A lysine on one of the target's helices offers the antibody both a positive charge and a long hydrocarbon stalk. The target is the plant large ribosomal subunit protein eL38z/eL38y, from Pentapetalae, and the binder is an antibody Fv. All structures and binding outcomes here are computed, not measured.

Target: MPKQIHEIKDFLLTARRKDARSVKIKRSKDIVKFKVRCSRYLYTLCVFDQEKADKLKQSLPPGLSVQDL

Starting design: VH: QVQLVQSGAEVKKPGSSVKVSCKASGGTSSDIDISWVRQAPGQGLEWMGGIDTLFGIINYAQKFQGRVTITADESTSTAYMELSSLRSEDTAVYYCARPARLRGDGSSYSNRTLGIWGQGTTVTVSS VL: QSALTQPASVSASPGQSITISCTGTSSDIGDFNLVSWYQQHPGKAPKLLIFDDSNRPSGVSHRFSGSKSGNTASLTISGLQAEDEADYYCSSFIFVGLYVFGTGTKVTVL

Here is the predicted structure of the unmutated complex.
């Protein structure tokens, strides 16, 4: 079940949850979407700056599976 | 190459406050990503708090919660740490530090390691 | 939030190898944490030796190596030299803008 996250800090906290399984990153021309799969929900953060998106990717928990599509 | 330059040494009385600045120079990014670490004479390194303006994140070590305030001014590339209600045990060298970034050949980047350190600011608290 | 545990001091003769341990809880040193090591000479700011558990920055001697197993990270200094006499600190990345440091280890070259 999809859920929107609006703040980067909240997304990072969600990605640190024990039930977080993986992150998928989908890049488009004007938007980069980060999706973290947890047990109940898929949480989505939209980032509108490619450099900000690159720093966020590097800030994800190191043990988490990340797929950059 | 990024360098961190801190404000000069300060002598303070108990009960007062100190505000230490940390200016980044030589970088290309406007975001501020700075941690504050102190070291009392003969003691180890103690993380106090950090700020990341790109992400809008500020964290404080529990020991300093309520006494430390960390701010930043992106227009001057400067971070500040203010410690209030000073006591003699707050006498220390105060460092600012930031993540090092290794760029180029596909080697790992580290946003998770304090690779660049300021020169330190000595704060002495005495009556 | 407790500091990571390091031995207070370690000493050895030139040419010998030493290993400094750094132990934390599973939430301070574990799968989601990355450990760094710093060298500090008297009166100087700390200098990064090892990042991301085992990686050496450019310009750091191959005599320094790092590892992590379970809740313990280790720094090994091989071929000990007089200039290695310094304090050594581990740190763990907990979260963006949140770190914890070890208690520090004084290395003495005999």
């Amino acid at each position: 079940m999809p859920k929107q996250i609006h703040e980067i800090k909240d997304f990072l906290l969600t990605a640190r949850r024990k039930d977080a399984r993986s992150v998928k990153i989908k890049r488009s021309k004007d938007i980069v979407k980060f999706k973290v799969r947890c047990s109940r929900y898929l949480y989505t953060l939209c980032v509108f700056d490619q450099e900000k998106a690159d720093k966020l990717k590097q800030s994800l928990p190191p043990g988490l599976s990340v797929q950059d599509l | 190459q990024v360098q961190l330059v801190q404000s000069g040494a300060e002598v303070k009385k108990p009960g007062s406050s100190v505000k230490v600045s940390c200016k980044a120079s030589g970088g290309t990014s406007s975001d501020i990503d700075i941690s504050w670490v102190r070291q009392a004479p003969g003691q180890g390194l103690e993380w106090m708090g950090g700020i990341d303006t790109l992400f809008g994140i500020i964290n404080y070590a529990q020991k300093f919660q309520g006494r430390v305030t960390i701010t930043a001014d992106e227009s001057t590339s400067t971070a500040y740490m203010e410690l209030s209600s000073l006591r003699s045990e707050d006498t220390a060298v105060y460092y600012c530090a930031r993540p090092a970034r290794l760029r180029g050949d596909g080697s790992s980047y580290s946003n998770r390691t304090l690779g660049i350190w300021g020169q330190g600011t000595t704060v002495t608290v005495s009556s | 939030q407790s500091a990571l545990t390091q031995p207070a001091s370690v000493s050895a003769s030139p040419g010998q190898s030493i290993t400094i341990s750094c132990t934390g809880t599973s939430s301070d040193i574990g799968d989601f944490n990355l450990v760094s090591w710093y060298q500090q000479h008297p009166g100087k700011a700390p200098k990064l030796l090892i990042f991301d558990d085992s990686n050496r920055p450019s310009g750091v001697s191959h005599r320094f190596s790092g590892s992590k197993s379970g809740n313990t990270a280790s720094l090994t200094i091989s071929g000990l030299q007089a200039e290695d006499e310094a304090d050594y600190y581990c740190s763990s990345f907990i979260f963006v803008g949140l770190y914890v440091f070890g208690t520090g280890t004084k290395v003495t070259v005999l």

That lysine is Lys55, initially salt-bridged by heavy Asp31, Asp33 and Asp52. Antibody residues are marked heavy or light and numbered sequentially along each chain; unmarked residues are the target's. The baseline is the best design so far, and changes only where stated.

Q: Light phenylalanine 32, against Arg16, Pro61 and Gly63, goes to tyrosine. Is this variant predicted to bind more strongly?

A: No, it appears comparable. The ring keeps Pro61 and Gly63 but leaves Arg16, and the added hydroxyl finds no evident partner.

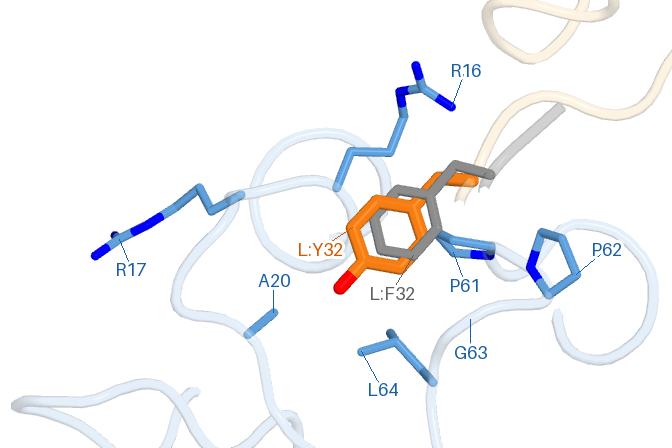
Light phenylalanine 32 to tyrosine near Arg16 and Pro61, with the old side chain gray, the new orange and target residues blue. These views use one predicted model apiece and draw its polar contacts as dashes; a bond that most other predictions lack is treated as absent in the text.

Q: Heavy Ile57 rests on Lys9. What is the predicted outcome of isoleucine 57 to aspartate?

A: A large reduction, with no reliable placement on the target. Aspartate might seem to suit a lysine, but the useful contact is probably with its hydrocarbon stalk.

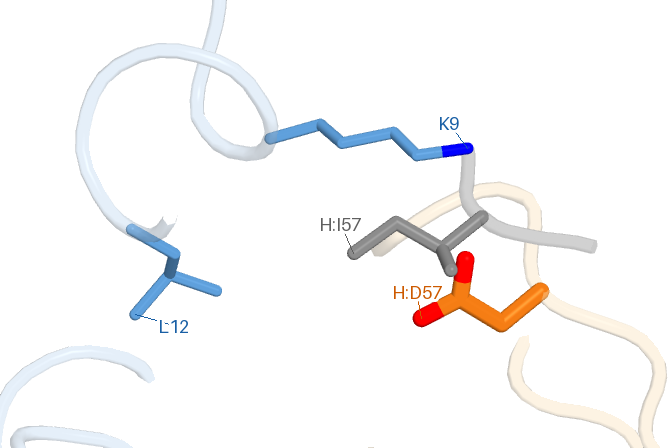
Heavy isoleucine 57 to aspartate, beside Lys9 and Leu12.

Q: Heavy Asp33 pairs with Lys55, and light Phe95 covers Leu12, Leu13 and Arg16. Would heavy aspartate 33 to alanine with light phenylalanine 95 to asparagine tighten or loosen the modelled grip?

A: Loosen it. The alanine makes no lasting contact, the asparagine keeps only Arg16, and heavy Asp52 also loses its salt bridge. Either substitution could be responsible.

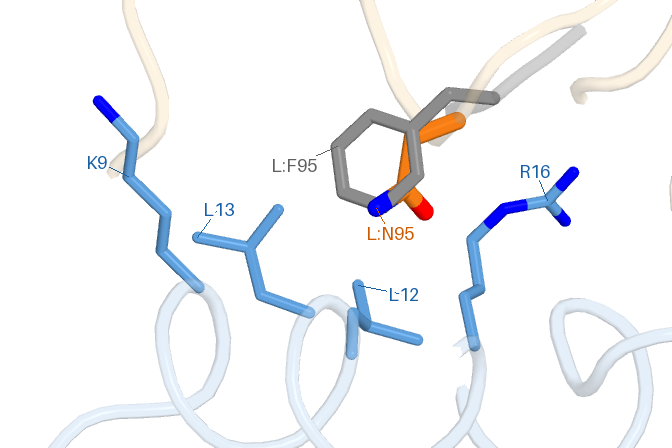
Light phenylalanine 95 to asparagine, near Leu12, Leu13 and Arg16.

Q: Neither heavy Ser110 nor light Phe93 steadily touches the target. Which way, if any, would heavy serine 110 to isoleucine with light phenylalanine 93 to tryptophan move predicted binding?

A: Upward, and this becomes the baseline. The isoleucine grazes Gln58, and the tryptophan brushes Arg16, Ser59 and Pro62, while heavy Asp31 loses its salt bridge. Extra bulk may fill gaps, though such faint contacts explain little.

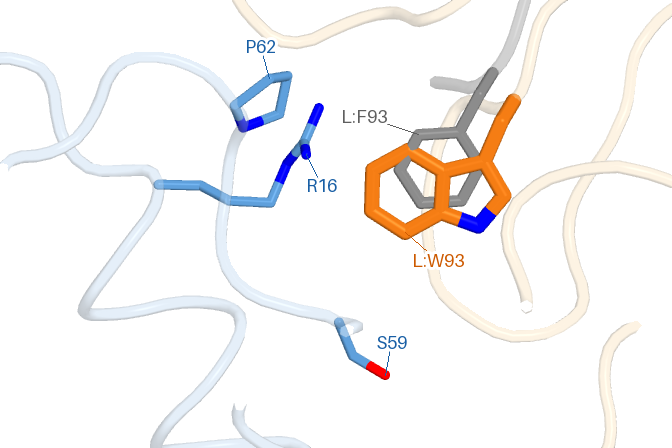
Light phenylalanine 93 to tryptophan, near Arg16, Ser59 and Pro62.

Q: Heavy Phe55 sits among Ile8, Lys52, Lys55 and Leu56, and heavy Arg112 hydrogen-bonds to the Gln58 backbone. How do heavy phenylalanine 55 to tryptophan and arginine 112 to tyrosine affect computed binding strength?

A: It falls sharply, and the docking becomes uncertain. Tryptophan may crowd the hollow between the helices, but the tyrosine could also be responsible.

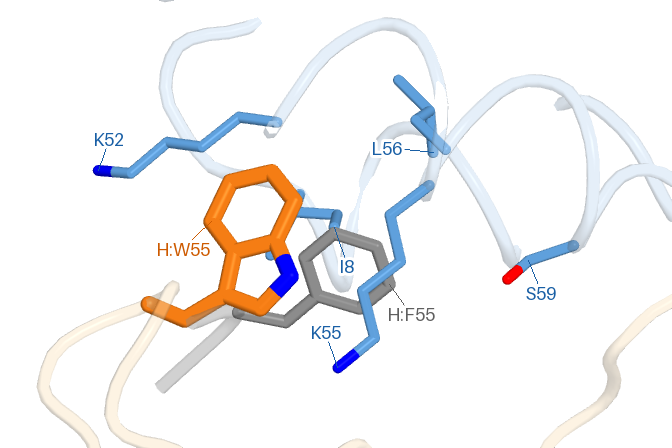
Heavy phenylalanine 55 to tryptophan, among Ile8, Lys55 and Leu56.

Q: Light Phe32 now lies against Arg16 and Pro61. With phenylalanine 32 to leucine, does predicted binding drop?

A: No, it climbs, giving a new baseline. The leucine lies against Arg16 and hydrogen-bonds to it through its own backbone, while light Trp93 reaches Pro61. A smaller side chain may let the neighboring loops settle better.

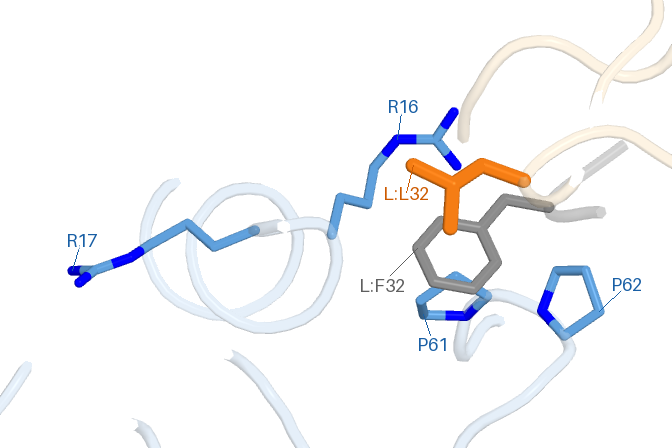
Light phenylalanine 32 to leucine, near Arg16 and Pro61.

Q: Heavy Leu54 touches Lys52 and Lys55, heavy Arg112 now bonds to the Leu60 backbone, and light Leu32 holds Arg16. Is a variant with heavy leucine 54 to lysine, heavy arginine 112 to asparagine and light leucine 32 to phenylalanine expected to bind more strongly?

A: No, much more weakly. The lysine gains a salt bridge to Glu51, but puts positive charge beside the target's lysines. The asparagine makes no steady contact, and the phenylalanine, though it keeps the Arg16 bond, reverses a favorable substitution. All may contribute.

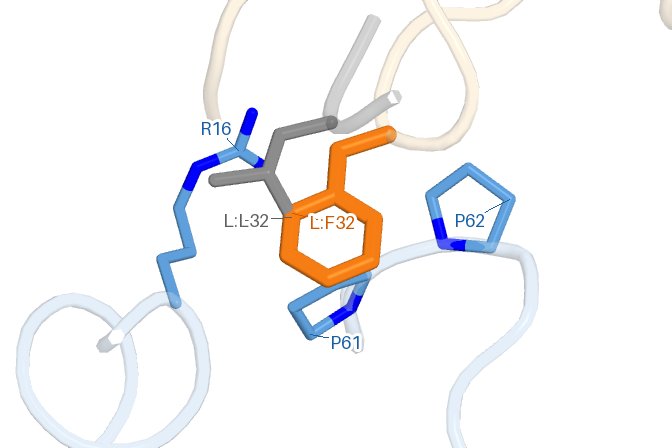
Light leucine 32 to phenylalanine, near Arg16, Pro61 and Pro62.

Q: Heavy Phe55 contacts Ile8, Lys55, Leu56 and Ser59, heavy Tyr109 leans on Lys55, and heavy Arg112 bonds to the Leu60 backbone. What is the modelled outcome of heavy phenylalanine 55 to leucine, tyrosine 109 to proline and arginine 112 to histidine?

A: An improvement, and all three enter the baseline. The leucine keeps Ile8, Lys55 and Leu56, the proline skims Gln58, and the histidine bonds to the Gln58 backbone. Heavy Ser108 and Asn111 gain hydrogen bonds to Gln58 too, the latter giving up Ser59. Heavy CDR3 may fit better around Gln58, but no single substitution can be credited.

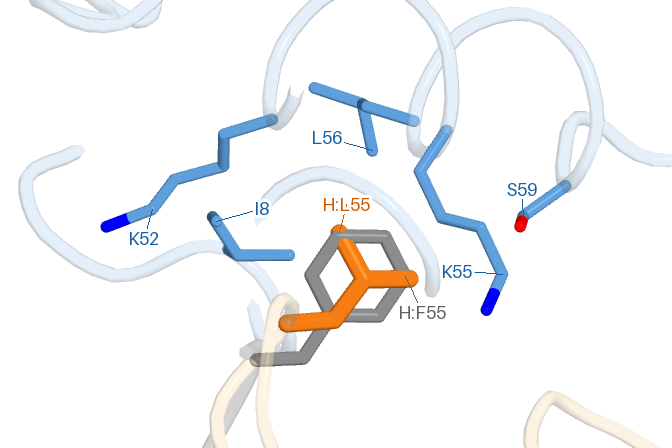
Heavy phenylalanine 55 to leucine, among Ile8, Lys55 and Leu56.

Q: Heavy Leu55 nestles against Ile8, Lys55 and Leu56, and light Leu34 meets Pro62. Would heavy leucine 55 to tryptophan with light leucine 34 to tryptophan tighten or loosen the predicted grip?

A: Loosen it greatly. Both rings keep the old partners, yet heavy Ser108 and Asn111 lose their hydrogen bonds to Gln58. The added bulk perhaps shifts heavy CDR3 out of position.

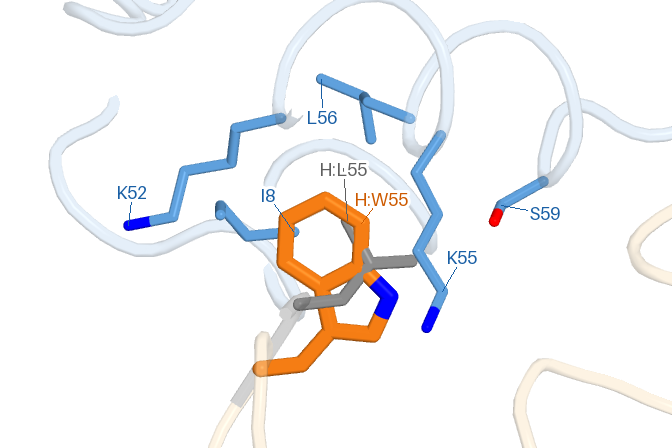
Heavy leucine 55 to tryptophan, beside Ile8, Lys55 and Leu56.

Q: With heavy Leu55 in that same hollow and light Leu32 on Arg16, which way, if any, would heavy leucine 55 to serine and light leucine 32 to phenylalanine move computed binding?

A: Steeply downward. The serine ends up by Lys9, heavy Leu54 moves onto Ile8 and Leu56, and heavy Asp52 loses Lys55. The phenylalanine trades Arg16 for Pro61 and Gly63. The antibody seems to slide, possibly because serine cannot fill the hollow.

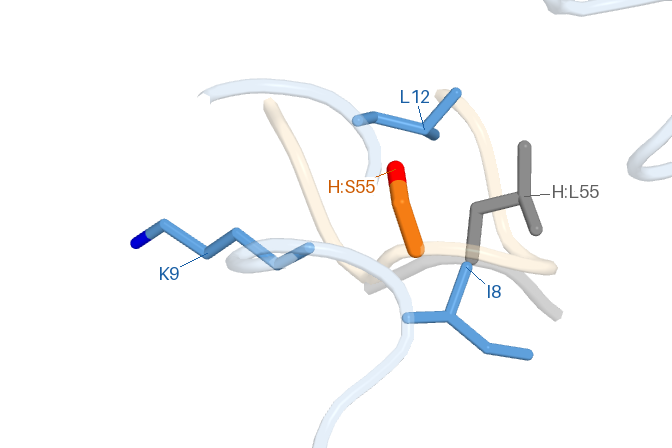
Heavy leucine 55 to serine near Ile8, Lys9 and Leu12, with the old binder laid onto the new pose.

Q: Heavy Asp33 pairs with Lys55, heavy Leu54 spans Glu51, Lys52 and Lys55, and heavy Leu55 occupies the hollow. How do heavy aspartate 33 to glutamine, leucine 54 to serine and leucine 55 to tyrosine affect predicted strength?

A: It decreases greatly. All three hydrogen-bond to Lys55, the tyrosine through the target's backbone, but a salt bridge is gone and the Gln58 bonds rearrange. Neutral hydrogen bonds are probably poor payment for lost charge and nonpolar surface.

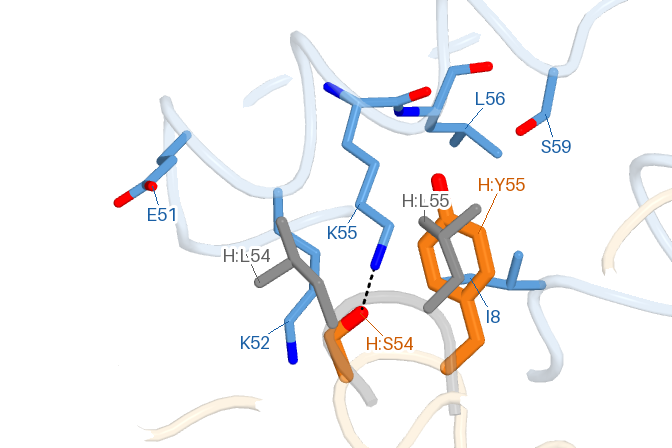
Heavy leucine 55 to tyrosine and leucine 54 to serine, near Lys52, Lys55 and Leu56.

Q: Heavy Asp52 pairs with Lys55, light Asp31 grazes Pro62, and the light Ile94 backbone bonds to Arg16. With heavy aspartate 52 to arginine, light aspartate 31 to asparagine and light isoleucine 94 to methionine, does modelled binding drop?

A: Yes, a long way. The light-chain contacts change little, while the arginine, despite bonding to Ser59, puts positive charge next to Lys55. Repulsion is the likeliest cause, though it is not tested alone.

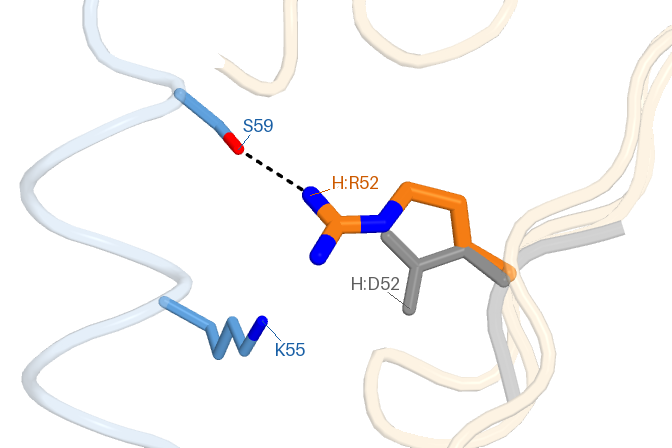
Heavy aspartate 52 to arginine, beside Lys55 and Ser59.

Q: Heavy Leu55, touching Ile8, Lys55 and Leu56, goes to glutamine. Is this variant predicted to bind more strongly?

A: No, more weakly. Glutamine gains a hydrogen bond to Ser59 but loses Leu56. As the only substitution, it suggests that this hollow prefers a nonpolar occupant.

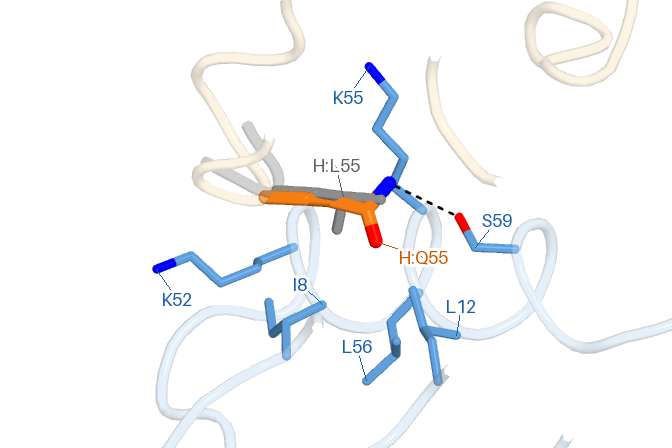
Heavy leucine 55 to glutamine, near Ile8, Leu56 and Ser59.

Q: Heavy Asp33 forms a salt bridge with Lys55. What is the computed outcome of aspartate 33 to asparagine?

A: A reduction. Asparagine hardly reaches Lys55, and heavy Asn111 loses contact with that lysine too. The shape is almost unchanged, so the charge probably matters.

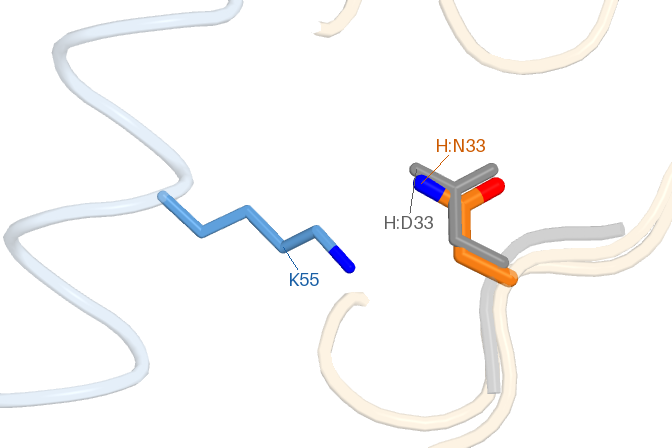
Heavy aspartate 33 to asparagine, beside Lys55.

Q: Heavy Asp52 pairs with Lys55, light Trp93 rests on Ser59, and light Phe95 covers Lys9, Leu12, Leu13 and Arg16. Would heavy aspartate 52 to glutamate, light tryptophan 93 to tyrosine and light phenylalanine 95 to tryptophan tighten or loosen the expected grip?

A: Loosen it severely. Glutamate touches Lys55 without a salt bridge, tyrosine only skims Ser59, and the new tryptophan adds no partners. Heavy Ser108 and His112 lose their Gln58 bonds. Acid length may matter, though the causes are entangled.

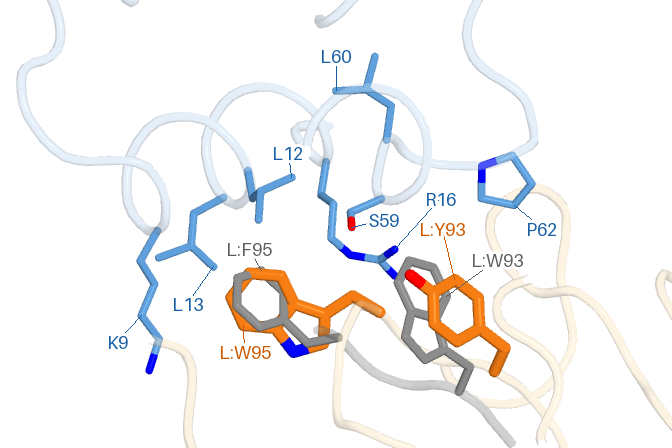
Light phenylalanine 95 to tryptophan and tryptophan 93 to tyrosine, near Leu12, Arg16 and Ser59.

Q: Light Val96 sits on Leu12. Which way, if any, would valine 96 to leucine move predicted binding?

A: Far downward. Leucine adds Lys9, but light Phe95 loses that residue and heavy Leu55 loses Ile8. The longer side chain seems to wedge its neighbors away.

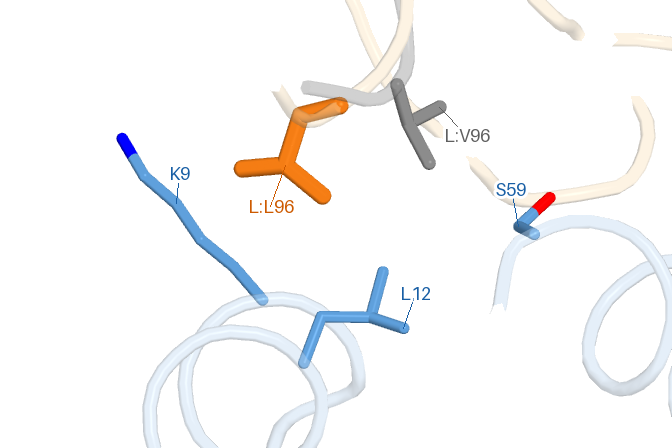
Light valine 96 to leucine, near Lys9 and Leu12.

Q: Light Leu32 holds Arg16, and light Leu34 meets Pro62. How do light leucine 32 to valine and leucine 34 to phenylalanine affect modelled strength?

A: It decreases. The old contacts persist and the valine adds Pro61, so contacts do not explain the loss.

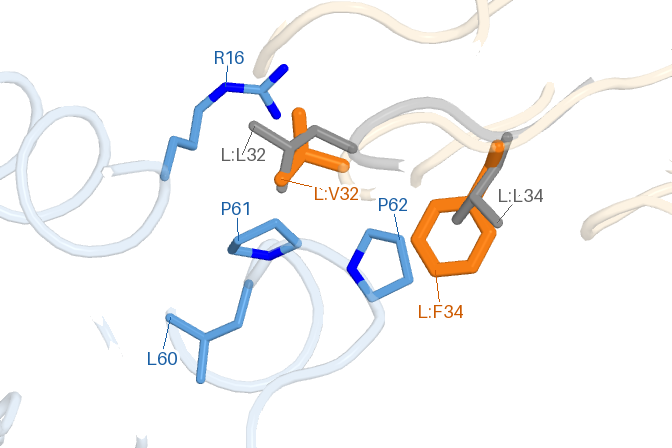
Light leucine 32 to valine and leucine 34 to phenylalanine, near Arg16, Pro61 and Pro62.

Q: Light Phe95 lies across Lys9, Leu12, Leu13 and Arg16. With phenylalanine 95 to aspartate, does predicted binding drop?

A: No, it holds about steady, and the baseline stays. Aspartate abandons Lys9 and the leucines but forms a salt bridge with Arg16, while heavy Asn59 bonds to Lys9. These polar gains may offset the lost packing.

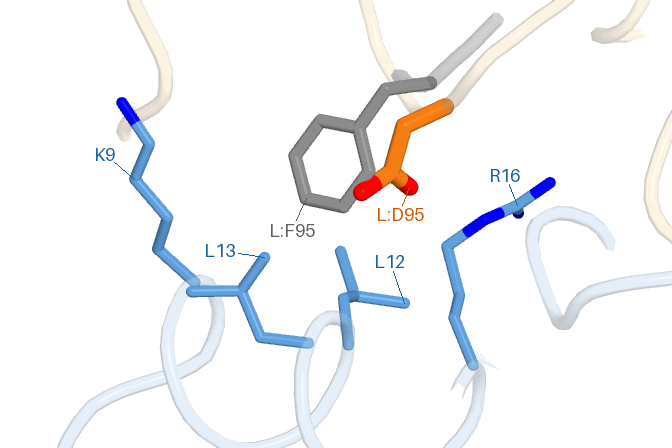
Light phenylalanine 95 to aspartate, near Leu12, Leu13 and Arg16.

The best design overall carries heavy Leu55, Pro109, Ile110 and His112 with light Leu32 and Trp93. It is predicted to bind far more strongly than the start, with a confidently modelled interface.

Final design: VH: QVQLVQSGAEVKKPGSSVKVSCKASGGTSSDIDISWVRQAPGQGLEWMGGIDTLLGIINYAQKFQGRVTITADESTSTAYMELSSLRSEDTAVYYCARPARLRGDGSSPINHTLGIWGQGTTVTVSS VL: QSALTQPASVSASPGQSITISCTGTSSDIGDLNLVSWYQQHPGKAPKLLIFDDSNRPSGVSHRFSGSKSGNTASLTISGLQAEDEADYYCSSWIFVGLYVFGTGTKVTVL

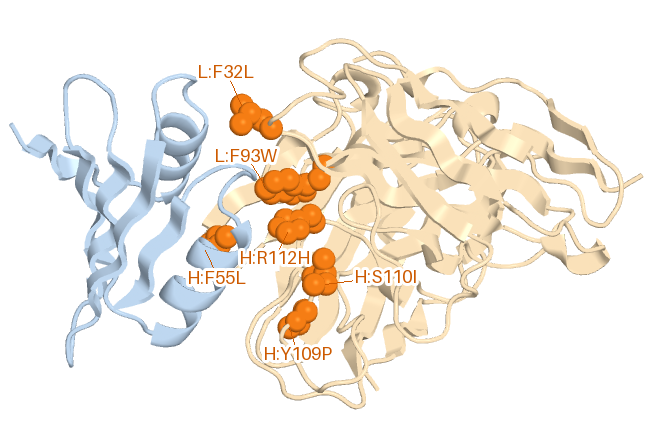
The final complex, with the target pale blue, the binder pale orange and side chains that differ from the start as orange spheres.

The predictions favor aspartates at heavy 33 and 52 to meet Lys55, with leucine at heavy 54 alongside. They favor a medium nonpolar side chain at heavy 55 against Ile8 and Leu56, isoleucine over aspartate at heavy 57, and hydrogen bonds from heavy CDR3 to Gln58. In the light chain, they favor leucine at 32, backbone bonds from 32 and 94 to Arg16, and compact valine at 96 on Leu12. The best design also has light Trp93 on Ser59 and light Leu34 on Pro62, while light 95 accepts either phenylalanine or aspartate.

They disfavor neutralizing heavy Asp33, making heavy 55 polar and lengthening light 96. Less certainly, since these substitutions come in groups, they disfavor positive charge near Lys55 and large rings at heavy 55 or light 34. A new contact is worth little if it displaces those already in place.